The target is the phosphate transport system protein from Nocardioides.

Target sequence: MQITADLDHLLRETASAFRDVLHAVLDDDLGRARSVLAASAVRRDLARAATDELRARPFVPAPQLCAQLQFVADVSRVGDLVDDLARQVVRADDAVELTPARRMEVAVLLDAGGRRLQQLLAGPAGPVMDPAYRGCGAALFEVADHGGRDASSVVETCGVLAAVLLQASRHASRAA

Starting binder sequence: RRAIDLFKEALEEYGLSISDLSEEHQAEVERIQKMPPDDANKALAMLFAKIVKELPEEFKGVVNR

All structures and binding effects described here are computed predictions, not measurements.

## Round 1

Problem: What does Pro37Lys, in the binder's third helix, do?

Solution: The predicted effect is strongly positive, and this variant becomes the parent sequence for the next round. Pro37 has no lasting target contact, while Lys37 just brushes target Asp27. So light a contact hardly explains the gain; removing the rigid proline may let the helix settle better.

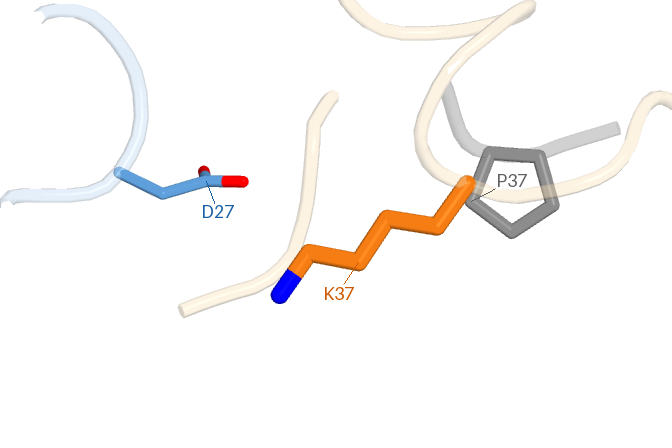
Pro37Lys beside target Asp27, with the old side chain gray, the new one orange and the target residue blue. The close-ups each come from a single predicted structure, whose polar contacts are dashed; only those that persist from model to model count as bonds in the text.

## Round 2

Problem: How does Ala10Phe+Tyr14Val, in the first helix, fare?

Solution: The modelled interface deteriorates sharply, so the parent sequence stays. There, Ala10 rests against target Pro100 and Ala101, and Tyr14 grazes target Ala101 and Glu105. The variant cannot be placed reliably on the target. Phenylalanine may be too bulky here, but the changes are not tested separately.

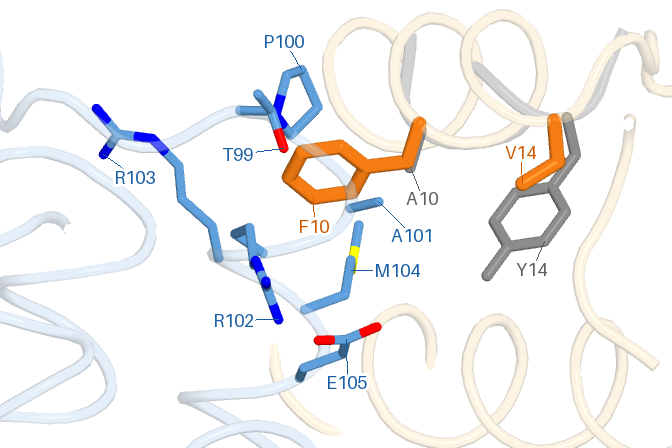
Ala10Phe+Tyr14Val laid onto the parent sequence's pose, beside target Thr99 through Glu105.

## Round 3

Problem: What follows from Lys42Ser in the third helix?

Solution: The change is computed to be favorable and is carried forward. Lys42 packs against target Asp111 in a salt bridge, whereas Ser42 hydrogen-bonds to both Asp111 and target Arg115. A short, neutral side chain may suit these opposite charges better. Elsewhere, binder Ala3 and Leu6 gain packing against target Leu26, while binder Ala45 and Met46 lose target Met104 and Val108, respectively.

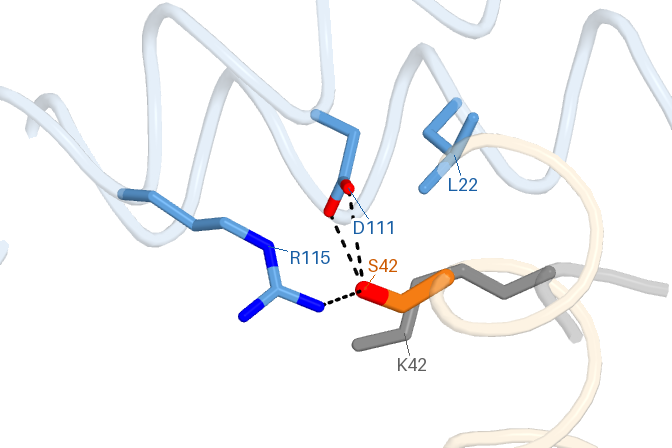
Lys42Ser with target Leu22, Asp111 and Arg115.

## Round 4

Problem: Does Ala45Lys, a turn further along, affect predicted binding?

Solution: It is predicted to impair binding severely and is dropped. Ala45 nestles against target Ala107, Val108 and Asp111, but with lysine no dependable bound arrangement emerges. Although lysine could pair with an aspartate, the space is probably too small for it.

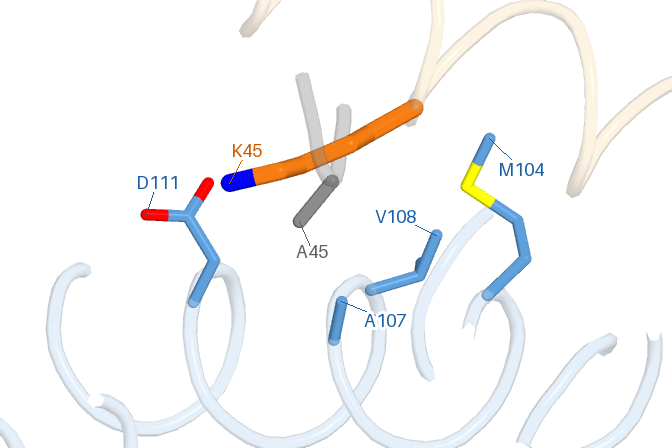
Ala45Lys with target Met104, Ala107, Val108 and Asp111.

## Round 5

Problem: What happens with Phe7Trp in the first helix?

Solution: The predicted effect is about neutral, and Phe7 stays. Both aromatic side chains lie against target Met104, and the larger ring finds no new partner.

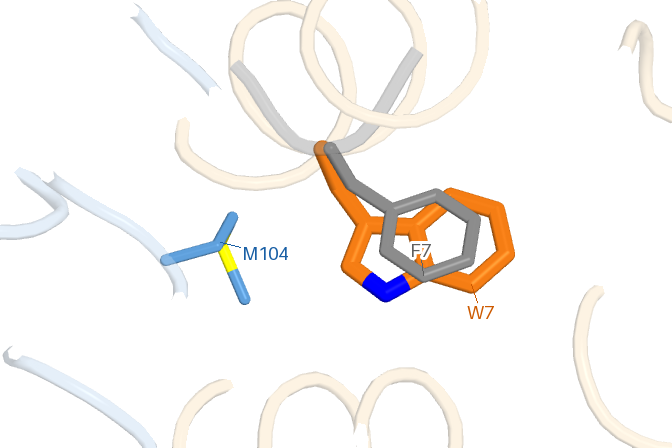
Phe7Trp beside target Met104.

## Round 6

Problem: How does Leu6Glu+Asn64Asp compare with the parent sequence?

Solution: The variant is less likely to bind, by the model, and is set aside. In the first helix, Leu6 packs against target Leu26, Pro100 and Arg103; Glu6 adds a salt bridge to Arg103 but loses Leu26. In a binder loop, Asp64 gives up Asn64's faint contact with target Arg102 and Val143. Lost hydrophobic packing may outweigh the new charge pair, though either change could be responsible.

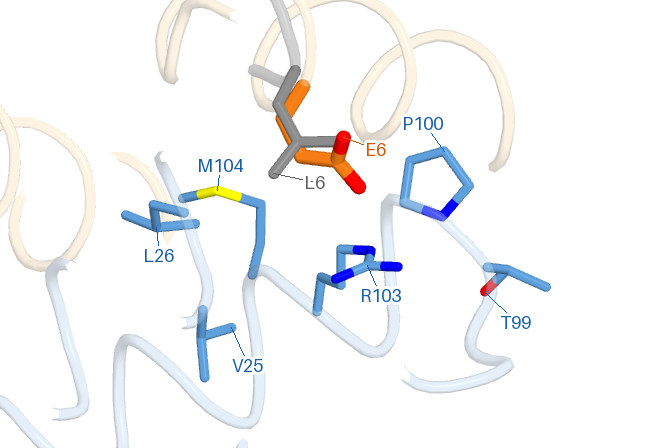
Leu6Glu among target residues including Leu26, Pro100 and Arg103.

## Round 7

Problem: What does Arg2His do in the binder's opening loop?

Solution: The modelled interface holds roughly steady, and Arg2 remains. Arginine skims target Leu26 and Asp27, and histidine only Leu26, so little seems to be at stake.

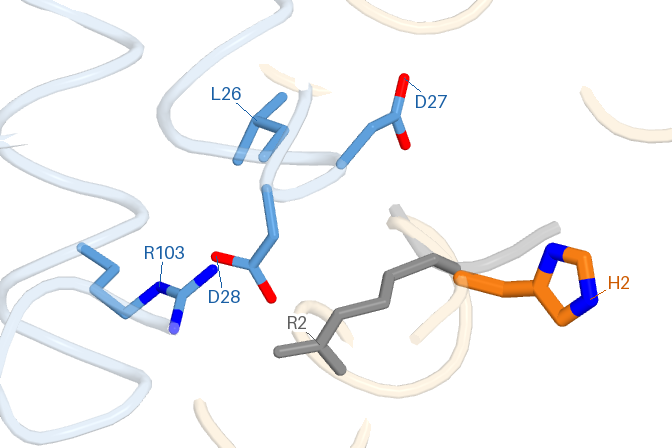
Arg2His with target Leu26, Asp27, Asp28 and Arg103.

## Round 8

Problem: What is the effect of Asn41Lys in the third helix?

Solution: It is computed to be highly unfavorable and is not kept. Asn41 hydrogen-bonds to target His23 and Asp27 and packs against His23 and Leu26. Lys41 keeps Leu26 and forms a salt bridge with Asp27 but loses His23, while binder Ala3 loses its hold on Leu26 and Asp27. A charge pair apparently cannot replace the compact amide's hydrogen bonds.

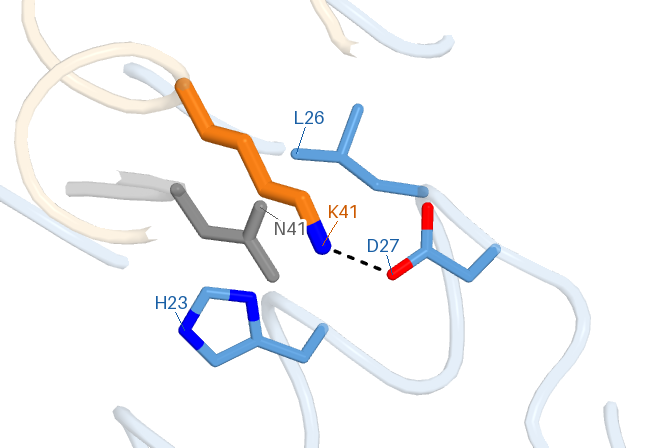
Asn41Lys with target His23, Leu26 and Asp27.

## Round 9

Problem: What comes of Glu13Asp+Ser42Lys?

Solution: The predicted effect is strongly negative, leaving the parent sequence in place. In the first helix, the shorter Asp13 keeps Glu13's contacts with target Ala101 but loses the hydrogen bond to target Thr99. Lys42 trades serine's hydrogen bonds for glancing contact with target His23 and Asp111. Reversing round 3 probably contributes, while the cost of Asp13 alone is unknown.

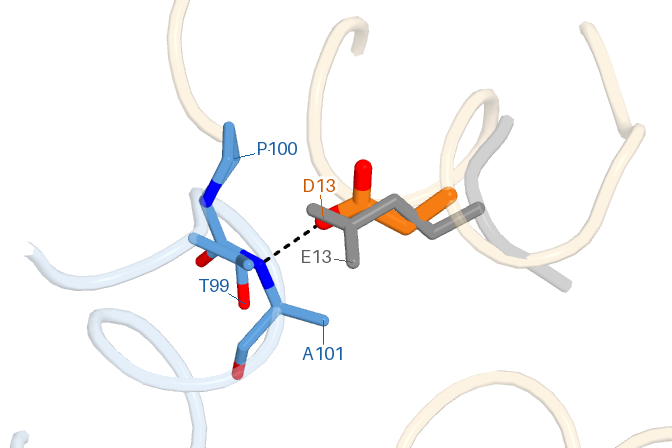
Glu13Asp with target Thr99, Pro100 and Ala101.

## Round 10

Problem: How does Lys37Leu fare?

Solution: The variant is about as likely to bind, by the model, so Lys37 stays. In the current parent sequence, Lys37 forms a salt bridge with target Asp27; Leu37 merely brushes target His23 and Asp27. This suggests that round 1 owes more to removing proline than to adding charge.

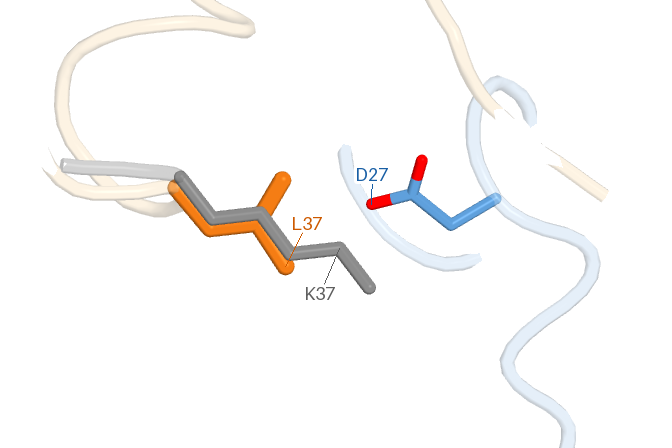
Lys37Leu beside target Asp27.

## Round 11

Problem: What does Ala10Gly+Lys53Glu, in the first and third helices, do?

Solution: The modelled interface improves, and both changes join the parent sequence. Ala10 packs against target Pro100, Ala101 and Met104, while Gly10 only grazes the first two. Glu53 keeps Lys53's packing against target Ala132 and adds a hydrogen bond to the backbone of target Gly135. Binder Tyr14, Phe48 and Val52 gain packing against target Ala101, Cys136 and Gly135, respectively. The binder may sit more snugly, but neither change can be credited alone.

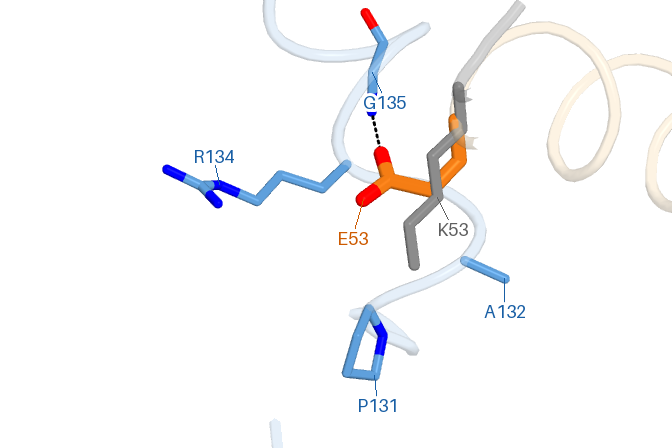
Lys53Glu with target Pro131, Ala132, Arg134 and Gly135.

## Round 12

Problem: What follows from Glu13Arg+Ala45Leu?

Solution: The pair is predicted to impair binding greatly and is discarded. In the parent sequence, Glu13 hydrogen-bonds to target Thr99 and the Ala101 backbone, and Ala45 fits against target Ala107, Val108 and Asp111. The variant has no trustworthy placement. Losing an acceptor at binder position 13, crowding position 45, or both could be the cause.

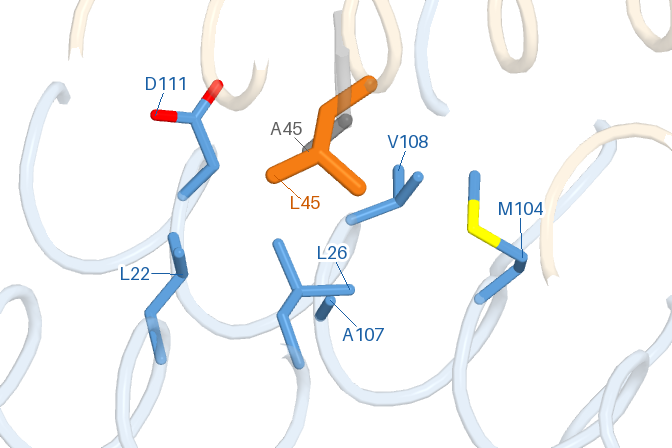
Ala45Leu among target residues including Ala107, Val108 and Asp111.

## Round 13

Problem: How does Ala3Ile, early in the first helix, turn out?

Solution: The predicted effect is negative, so Ala3 is retained. Both residues pack against target Leu26, but Ile3 lacks alanine's backbone hydrogen bond to target Asp27, and binder Tyr14 loses its packing against target Ala101. The branched side chain may nudge the helix away.

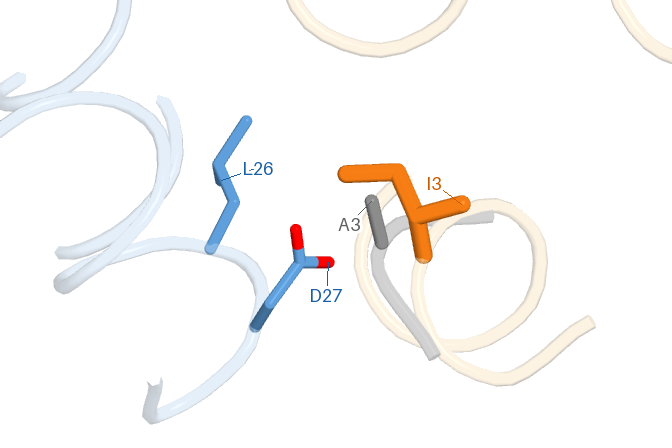
Ala3Ile with target Leu26 and Asp27.

## Round 14

Problem: What happens with Ala45Lys+Phe48Tyr in the third helix?

Solution: By the model, this variant is far less likely to bind, and the parent sequence stands. Ala45 and Phe48 share target Val108, with Phe48 also meeting target Met104 and Cys136; the variant yields no convincing complex. Lys45 has this effect alone in round 4, so tyrosine does not rescue it, and its own effect is unknown.

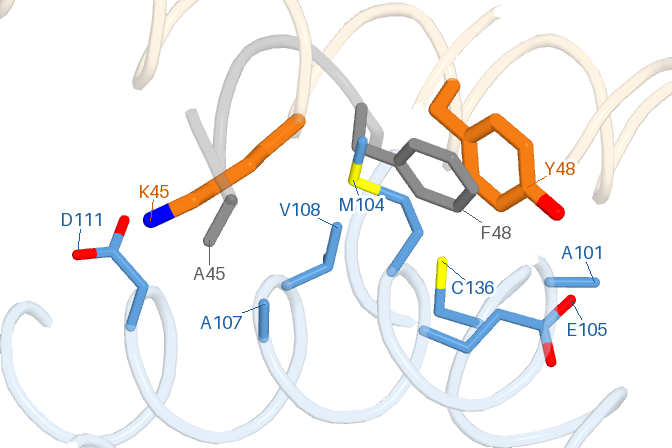
Ala45Lys+Phe48Tyr among target residues including Met104, Val108, Asp111 and Cys136.

## Round 15

Problem: How does Glu9Ile+Ser42Asn compare?

Solution: The modelled interface deteriorates, and neither change is kept. In the first helix, Ile9 rests on target Pro100 as Glu9 does. Asn42 keeps serine's hydrogen bond to target Asp111 and gains packing against target Leu22, but loses the bond to target Arg115. Binder Tyr14 and Met46 also lose packing. Asparagine may fit less well than serine, though the pair does not isolate it.

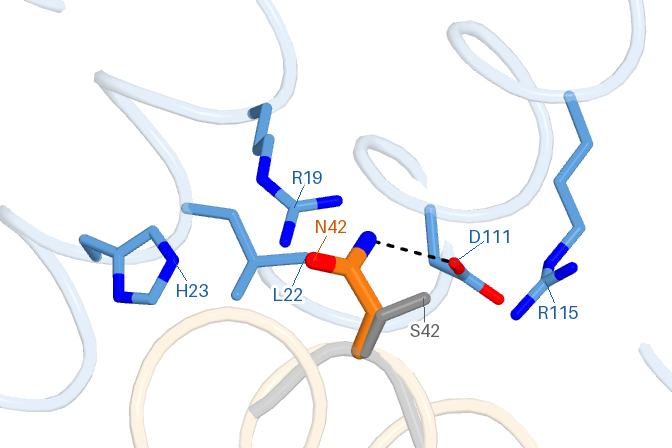
Ser42Asn among target residues including Leu22, Asp111 and Arg115.

## Round 16

Problem: What does Met46Gln do in the third helix?

Solution: It is computed to be roughly neutral, and Met46 stays. Methionine lies against target Arg115 and Tyr133; glutamine keeps Arg115 and swaps Tyr133 for a hydrogen bond to target Asp111. Binder Ser42 also loses its bond to Arg115, so gains and losses may cancel.

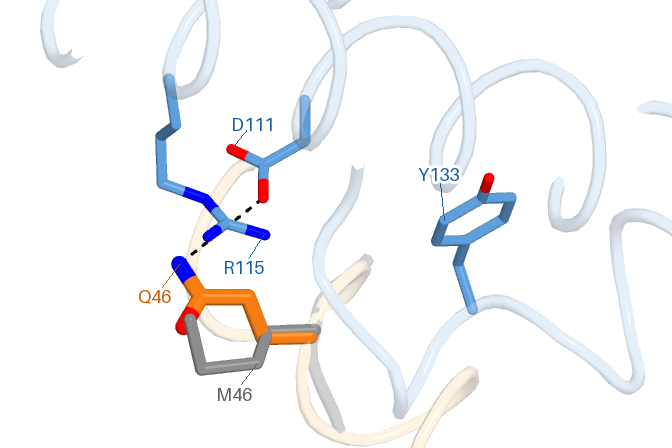
Met46Gln with target Asp111, Arg115 and Tyr133.

## Round 17

Problem: What is the effect of Arg2Leu?

Solution: Predicted binding is essentially unchanged, and the parent sequence is kept. Arg2's light contacts with target Leu26 and Asp27 seem dispensable, since Leu2 makes no consistent target contact.

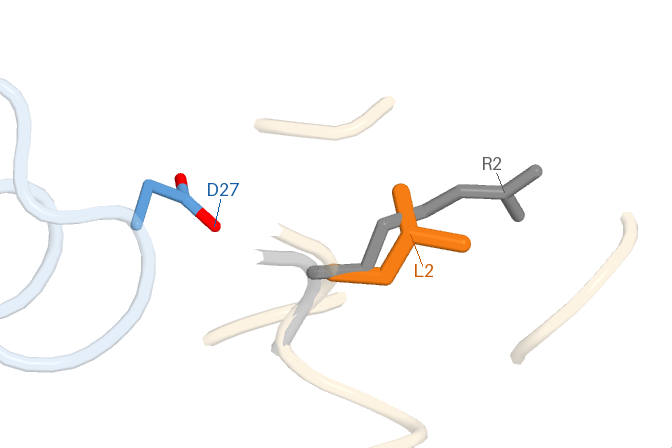
Arg2Leu with target Asp27.

## What the predictions favor

The best design overall comes from round 11. It carries Ala10Gly+Pro37Lys+Lys42Ser+Lys53Glu, has a confidently modelled interface, and is predicted to be far more likely to bind than the start.

Final binder sequence: RRAIDLFKEGLEEYGLSISDLSEEHQAEVERIQKMPKDDANSALAMLFAKIVEELPEEFKGVVNR

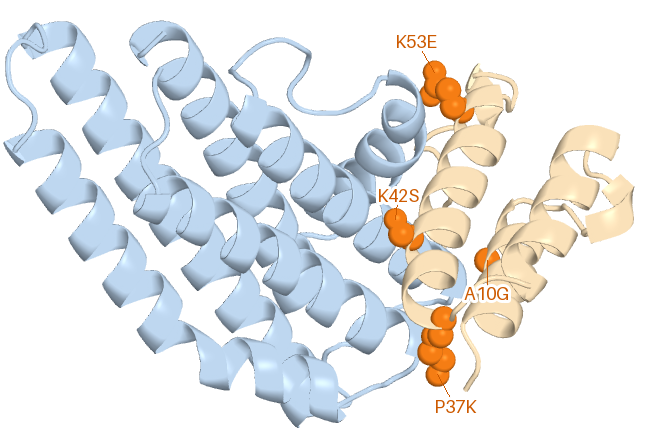
The whole final complex, with the target pale blue, the binder pale orange and side chains that differ from the start as orange spheres.

In the binder's first helix, the predictions favor a small Ala3 beside target Leu26 and Asp27, and accept either phenylalanine or tryptophan at position 7 against target Met104. Paired changes suggest, less firmly, a hydrophobic Leu6, a tiny residue at position 10, and a Glu13 long enough to reach target Thr99.

In the third helix, they favor compact polar residues: Asn41 for target His23 and Asp27, and Ser42 for target Asp111 and Arg115. A small Ala45 and an aromatic Phe48 cover target Val108, while binder Glu53 reaches the backbone of target Gly135. Binder positions 2 and 46 tolerate the changes tried, and position 37 takes lysine or leucine.

The predictions disfavor proline at binder position 37, lysine at 41, 42 or 45, and probably any bulk at 10 or 45. On this target, close fit and well-placed hydrogen bonds appear to count for more than added salt bridges.